Researcher: The target is an MGMT family protein from Solirubrobacterales, possibly one domain of a longer chain. The binder is a 67-residue minibinder.

Target: MAGSANDARIRAQVLDIVRRLQVGRLTTHQAIGDELDVPARYVAYILSREDDPAVPVHRVVREDGSVGGGRRAAALRGALQVEGVPLDDRGRVTDLATRFERPVLDAESRADPATPPERSPLPER

Starting binder: MKKLTPDEVQRIFFRVLKNNPDDEAAIRAAAEEMLELLAEDASPDMIEMIEALGFLPADDFDFDEDD

In silico complex, binder last:
Amino acid sequence: MAGSANDARIRAQVLDIVRRLQVGRLTTHQAIGDELDVPARYVAYILSREDDPAVPVHRVVREDGSVGGGRRAAALRGALQVEGVPLDDRGRVTDLATRFERPVLDAESRADPATPPERSPLPER
Amino acid sequence: MKKLTPDEVQRIFFRVLKNNPDDEAAIRAAAEEMLELLAEDASPDMIEMIEALGFLPADDFDFDEDD
């Protein structure tokens, strides 16, 4: 079992990052990989296997703005177009820099497991 | 030749992927080596991952029904 818990954690972190992307916002496999210290190729692999339609995998593109190939590429480009993301003649996002969101981990589990997202006010004065 | 644990294989293989993101030949060679060195108790999912990452272009990870 060594390594499989870490793989599950990394997969969960990738999916958490992707689920937080809003309509019209994008990130890249490389940016996610840099944040999680894993190869961009592994991030692409994780997302290619994701079947949950609630996970907006189309919002993760390559750094040149291209989406993955294969039979799903047309569907991914279509989803981007529905969200108003412009593509060039080669199917690449043309304005990635303006739509780019740096991946944000859930604050290293800053959400306290025992205390849901409420913050204690500072007791001063 | 000594077998490597799944953790050792993943660490080594991921280092190759991070250091050679566009060198498909280097990635393929590393995947072949990892499959040879991988301990026999490795999960089928890990074997599938190494094969996909090593032998498919990154944009071809979509597993078509024709497979």

Where does the binder sit?

Modeller: On a patch built from the target's N-terminal stretch (M1 to D7, plus I10), the D37–P39 loop, the helix from R41 to R49, and a glycine- and arginine-rich stretch from G68 to R72. G33, D34 and R62 lie at its edges. In the starting design, helix 1 of the binder faces D7 and the D37–P39 loop, helix 3 lies against Y42 and Y45, and the C-terminal tail runs past the arginines. No laboratory measurements stand behind any of this: the structures and the binding outcomes are all computed.

Researcher: L53A/D62N/F63H on the starting design: good idea or bad idea for binding?

Modeller: Bad idea; predicted binding drops, and the starting design stays the running best. The binder's L53 packs on the target's R41, Y42 and Y45, while A53 keeps only a backbone H-bond to R41. D62 has a salt bridge with R72, and N62 swaps it for an H-bond to the backbone of V67. H63 does pack on R49, which F63 hardly reaches. The likely reason is lost greasy bulk and lost charge, though the mutant can't say which matters more.

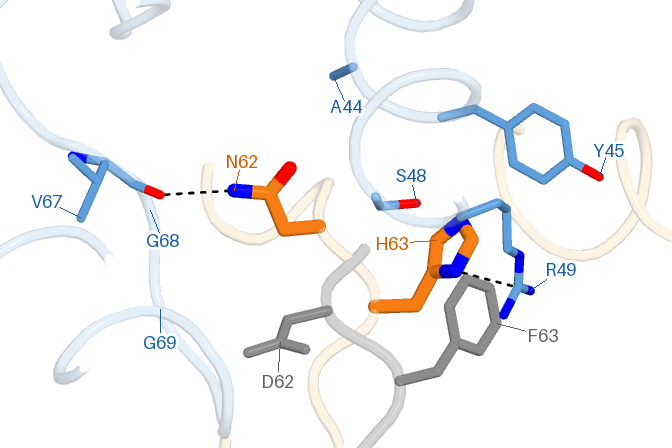
Close-up of D62N and F63H near target residues A44, Y45, S48, R49, V67, G68 and G69, with the old side chains gray, the new ones orange and the target blue. Each close-up shows one of several predicted models, with close polar atoms joined by dashes; the description keeps to bonds found in a majority of the models.

Researcher: Would you keep the Q10N/F61Q mutant or drop it?

Modeller: Drop it; modelled binding suffers. N10 still makes the H-bond to the target's D7 that Q10 makes. F61, in the tail, packs on R41, A44 and Y45, whereas Q61 has no lasting contact. The whole pose also shifts, and D59 loses its backbone H-bonds with G69 and G70. My inference is that a polar, non-aromatic glutamine is a poor stand-in for phenylalanine here, but the two substitutions are not tested apart.

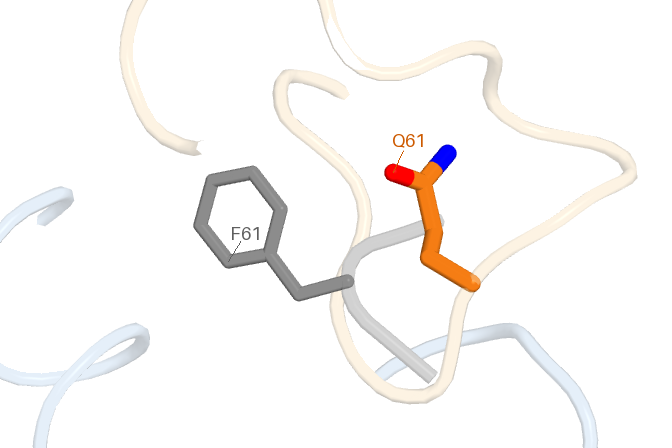
Close-up of F61Q, with no target residue near enough to be drawn.

Researcher: True or false: with L53E/A58S/F61V, the binder no longer binds as well as the running best.

Modeller: True; it is predicted to bind far less well. The model can't settle on a reliable placement for this mutant, so there are no new contacts to compare. What is at stake is L53 against R41, Y42 and Y45, and F61 against R41, A44 and Y45; A58 only comes near R41 and R62. Glutamate is charged, and probably sits badly where leucine packs against two tyrosines. Valine is also smaller than phenylalanine, so the blame may be shared.

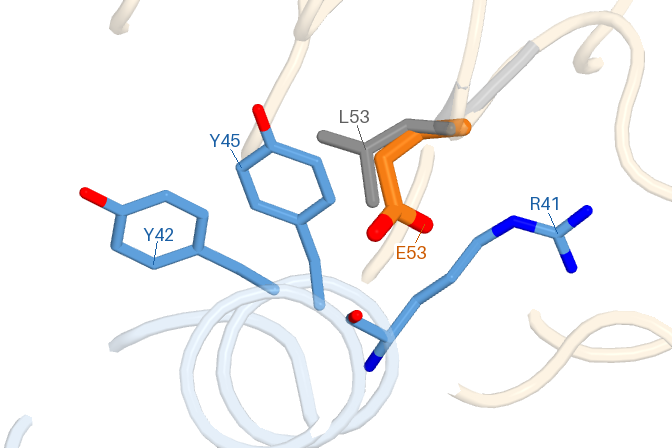
Close-up of L53E with target residues R41, Y42 and Y45.

Researcher: My supervisor wants this checked: is the I27T/A58P/F63Y version a better binder than the running best?

Modeller: No, it's predicted to be a poorer one. I27, on helix 2, packs on the target's R41, and the smaller, more polar T27 loses that contact. P58 gains a backbone H-bond to R41, and K18 gains one to the backbone of D37. Against that, D59 loses its backbone H-bonds with G69 and G70. Y63 only grazes R71, much as F63 grazes R49. The losses probably outweigh the gains, but no single substitution can be singled out.

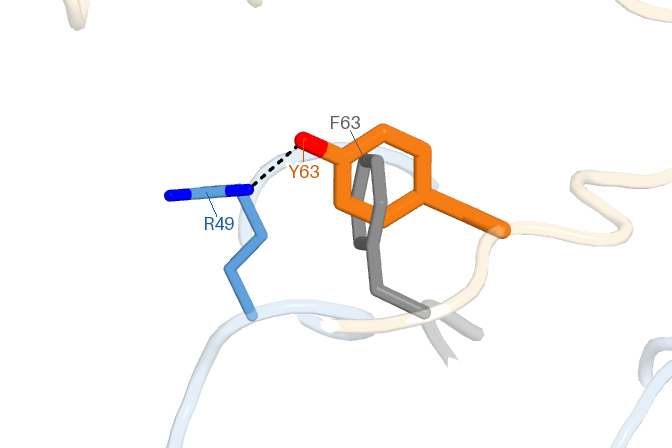
Close-up of F63Y with target residue R49.

Researcher: In which direction does Q10H/F14L/L37R push binding?

Modeller: Upward, by prediction, so all three substitutions carry forward in a new running best. Q10 makes one H-bond to D7; H10 packs on S4, N6, D7 and Y42 and H-bonds to Y42. L14 packs on V38, P39 and Y42, where F14 packs on P39 and Y42 only. R37 touches nothing on the target, as L37 did before it. P6 now packs on A2, G3 and S4. Histidine's ring is both flat and polar, which plausibly suits this mixed corner, though the three changes arrive together.

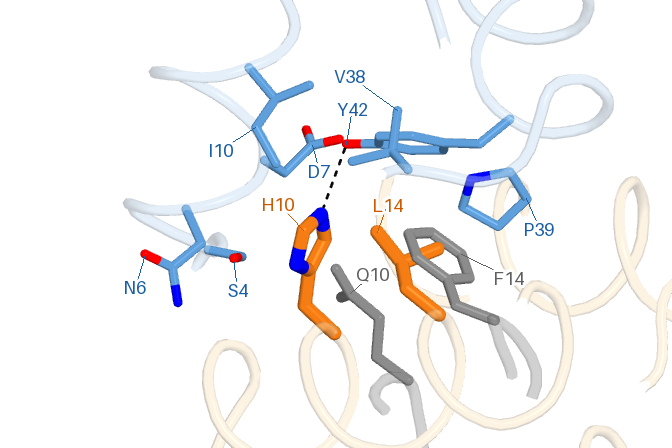
Close-up of Q10H and F14L with target residues S4, N6, D7, I10, V38, P39 and Y42.

Researcher: Predict the direction in which A42I/A52Y/D62E shifts affinity for the target.

Modeller: Downward; predicted affinity falls sharply, and the running best stands. No trustworthy pose comes out. In the running best, A52 packs on Y45 from helix 3, A42 sits near M1 and A2, and D62 now lies only near G69 and G70. Tyrosine is far larger than alanine, so it may not fit against Y45. I42 is bulkier too, so the fault can't be pinned on one position.

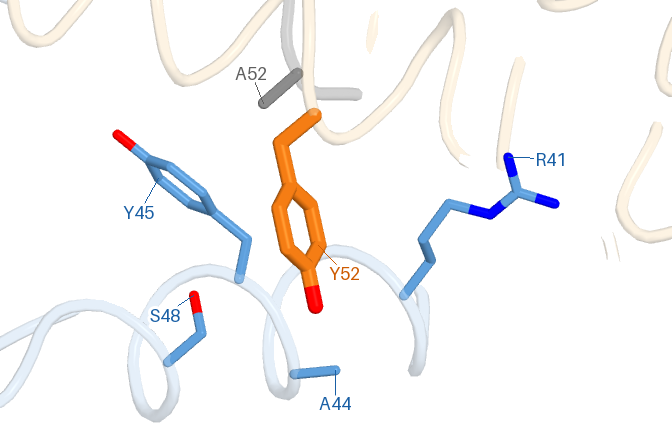
Close-up of A52Y with target residues R41, A44, Y45 and S48.

Researcher: D41Y/S43I/D62F: good idea or bad idea for binding?

Modeller: Bad idea; the modelled loss is large, and the mutant has no dependable pose. D41 and S43 sit in the loop before helix 3, and each shares a backbone-to-backbone H-bond with the target's A2. Their replacements are bulky, which may upset that loop. D62F also removes a negative charge close to the target's arginines. Which change does the harm is unresolved.

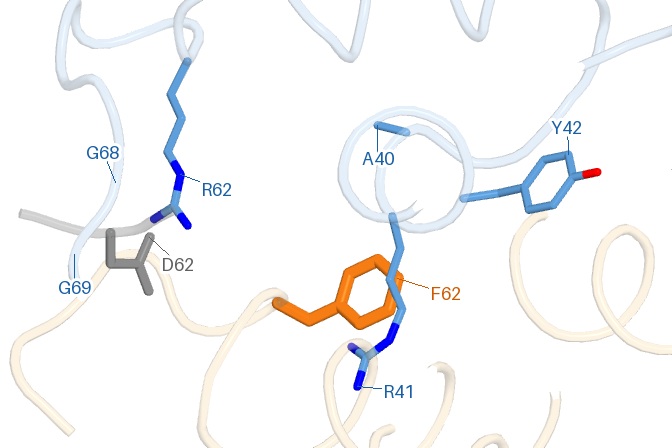
Close-up of D62F with target residues A40, R41, Y42, R62, G68 and G69.

Researcher: Would you keep L14I/A42E or drop it?

Modeller: Drop it; predicted binding falls a long way, again without a usable pose. L14 packs on V38, P39 and Y42, and A42 sits beside M1 and A2. Isoleucine is as greasy as leucine and differs only in shape, while E42 puts a charge next to a methionine and an alanine. Either could hurt, and the contacts don't settle it.

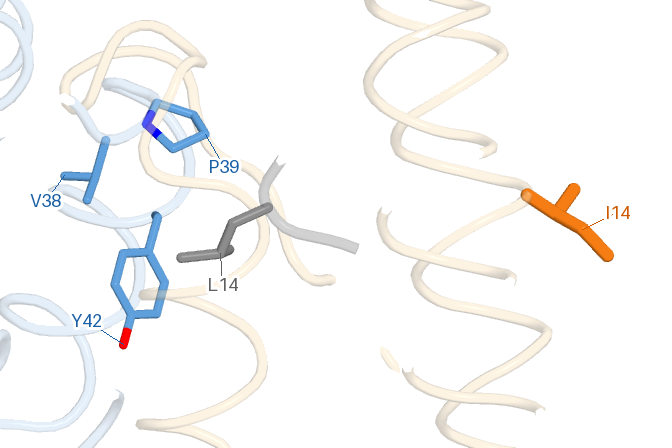
Close-up of L14I with target residues V38, P39 and Y42.

Researcher: True or false: with L53A/D62E, the binder no longer binds as well as the running best.

Modeller: True; it is expected to bind much less well, and its placement is unreliable. L53 still packs on R41, Y42 and Y45 in the running best, so alanine probably gives up too much greasy surface. D62E keeps the charge but lengthens the side chain near G69 and G70. L53A also loses in its earlier trial, in other company, so the suspicion grows without being proved.

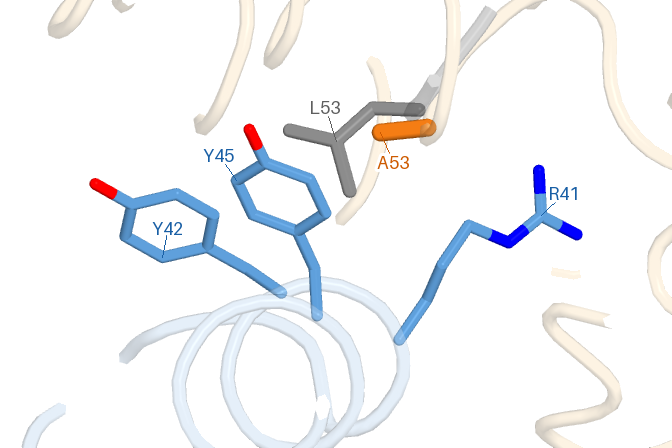
Close-up of L53A with target residues R41, Y42 and Y45.

Researcher: Another one for my supervisor: is the K18Q/D59S/F63L version better than the running best?

Modeller: No, it's predicted to be a far poorer binder, with no pose to rely on. K18, on helix 1, forms a salt bridge with the target's D37 and packs on D37 and P39. Glutamine has no charge to answer that aspartate, which is the likeliest weakness. D59 has a backbone H-bond with G69, and F63 lies loosely by G69, so those substitutions may contribute.

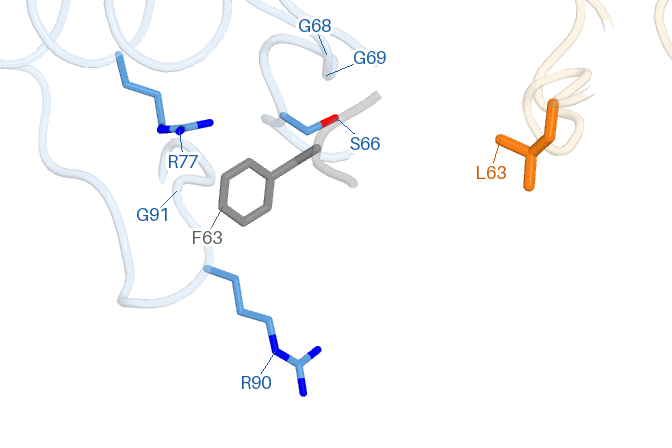
Close-up of F63L with target residues S66, G68, G69, R77, R90 and G91.

Researcher: In which direction does D7S/D60S/D64E push binding?

Modeller: Steeply downward, by prediction. The binder's D7 packs on S4, H-bonds to it, and H-bonds to the backbone of A5 and N6. S7 merely comes near G3. The pose shifts, and P6 loses A2, G3 and S4. E64 gains a salt bridge with R71, H10 gains an H-bond to the target's D7, and D60's loose contact with G70 disappears. Serine is shorter and uncharged, so it probably can't replace aspartate at position 7, though three changes are mixed here.

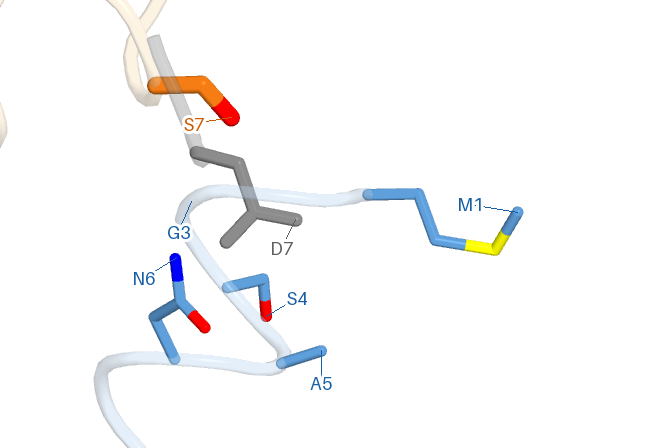
Close-up of D7S with target residues M1, G3, S4, A5 and N6.

Researcher: Predict the direction in which L14Y/A42K/F63D shifts affinity.

Modeller: Downward, with a large predicted drop and no confident placement. L14 fits against V38, P39 and Y42; tyrosine is bigger and carries a polar group, so it may not fit there. A42K also sets a long charged chain near M1 and A2, and F63D changes a residue that only skirts G69. The cause stays open among the three.

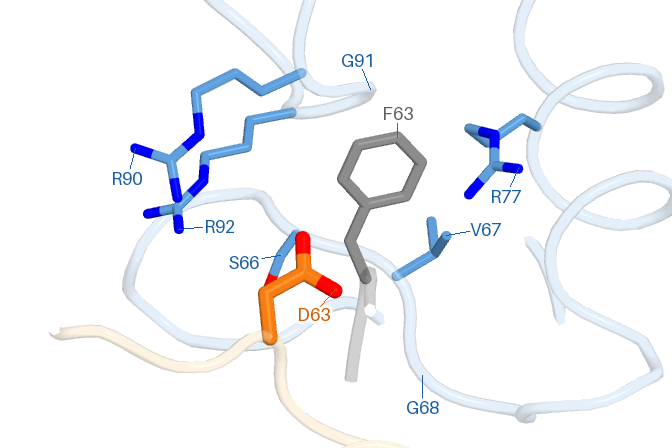
Close-up of F63D with target residues S66, V67, G68, R77, R90, G91 and R92.

Researcher: A31G/A58E: good idea or bad idea for binding?

Modeller: Good idea; predicted affinity rises, and both substitutions join the running best. A58 only skims R41 and R62, while E58 forms a salt bridge with R62. Position 31, on helix 2, touches nothing on the target before or after. A52 gains a backbone H-bond to R41, and D62 now packs on R72. Opposite charges meeting at R62 is the natural reading, although A31G is never tested alone.

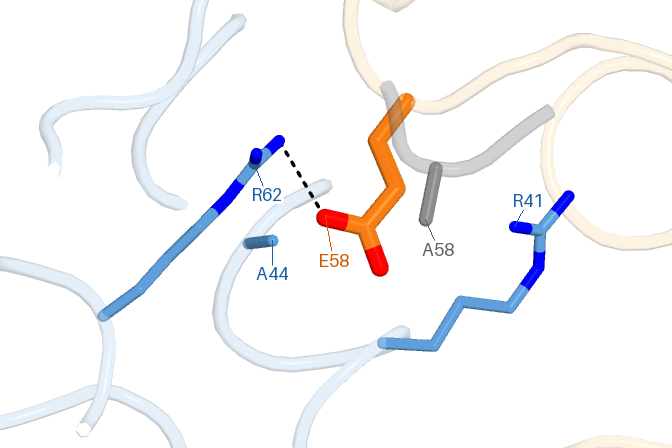
Close-up of A58E with target residues R41, A44 and R62.

Researcher: Would you keep P6L/H10Y or drop it?

Modeller: Drop it; modelled binding suffers badly. P6 packs on A2, G3 and S4, but L6 only brushes G3 and S4. Y10 still packs on N6, D7 and Y42 and H-bonds to the backbone of N6, yet it loses S4 and the H-bond to Y42. Nearby, D7 loses its H-bonds to the backbone of A5 and N6. Both new side chains are larger, so crowding is a fair guess.

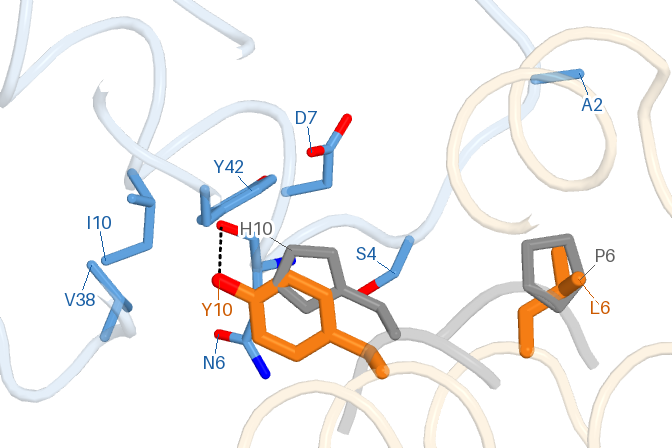
Close-up of P6L and H10Y with target residues A2, S4, N6, D7, I10, V38 and Y42.

Researcher: True or false: with P6V/A39P/D64N, the binder no longer binds as well as the running best.

Modeller: False; it is predicted to bind better, and all three substitutions are kept. V6 packs on A2 and G3, giving up S4. P39 has no target contact, like A39 before it. D64 has a salt bridge with R49, which N64 loses, ending up near R71. K18 moves its salt bridge from D37 to D34. These contacts show about as much lost as gained, so they don't explain the improvement.

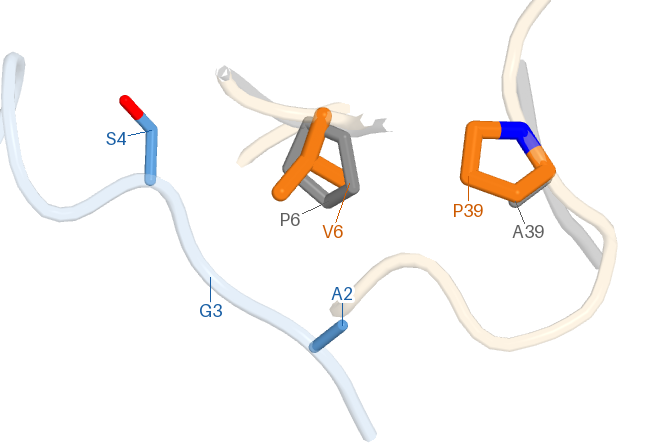
Close-up of P6V and A39P with target residues A2, G3 and S4.

Researcher: For my supervisor again: is the I27R/F63E version better than the running best?

Modeller: No, the prediction is a much poorer binder with no reliable pose. In the running best I27 has no lasting target contact, and F63 offers a backbone H-bond to R49. Neither fact accounts for so large a drop. A charged residue in place of a greasy one may disturb the binder itself, but that is only a guess.

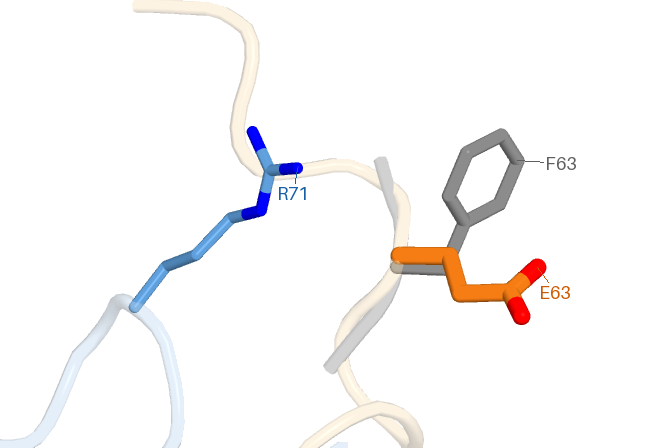
Close-up of F63E with target residue R71.

Researcher: In which direction does K18M/P44T push binding?

Modeller: Far downward, by prediction, and the pose can't be trusted. K18 bridges to D34 and packs on D37, V38 and P39. Methionine can still offer greasy contact but has no charge for the aspartates, which is the probable weakness. P44, at the start of helix 3, packs on M1, so P44T may share the blame.

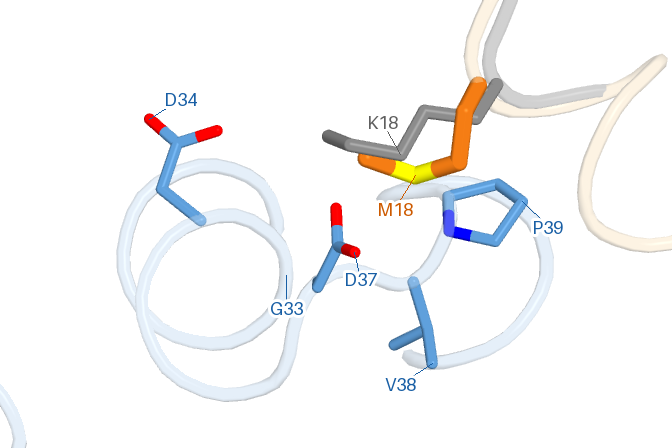
Close-up of K18M with target residues G33, D34, D37, V38 and P39.

Researcher: Which design stands at the end?

Modeller: The P6V/A39P/D64N mutant, which also carries Q10H/F14L/L37R and A31G/A58E. It is predicted to bind far better than the starting design, with a confident modelled interface. Whether it binds in reality is unknown.

Final binder: MKKLTVDEVHRIFLRVLKNNPDDEAAIRAAGEEMLERLPEDASPDMIEMIEALGFLPEDDFDFNEDD

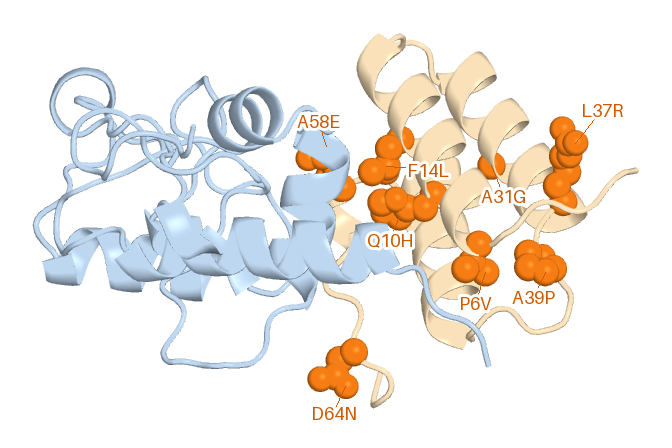
The whole final complex, target pale blue and binder pale orange, with the side chains that differ from the starting design shown as orange spheres.

Researcher: What does this target want from a binder?

Modeller: The predictions favor a positive charge at position 18, facing D34 and D37; both uncharged replacements lose, each in company. They favor leucine at 53 against R41, Y42 and Y45, and phenylalanine at 61 against R41, A44 and Y45; smaller or polar substitutes there appear only in losing mutants. At 14, leucine is the choice against V38, P39 and Y42, since isoleucine and tyrosine both turn up in losers.

Around the target's N-terminus, they favor histidine at 10, aspartate at 7 and a compact residue, proline or valine, at 6. Small residues look safest at 42 and 52. Near the arginines, glutamate at 58 pairs with R62, and aspartate at 62 outlasts every replacement tried.

What to avoid is bulk or charge where the binder packs closely, and loss of charge opposite the target's charged residues. Most of these substitutions were tested in groups, so treat each position as a strong hint rather than a proven cause. Position 63 is the least clear: five replacements all sit in losing mutants, yet its contacts are too slight to say why.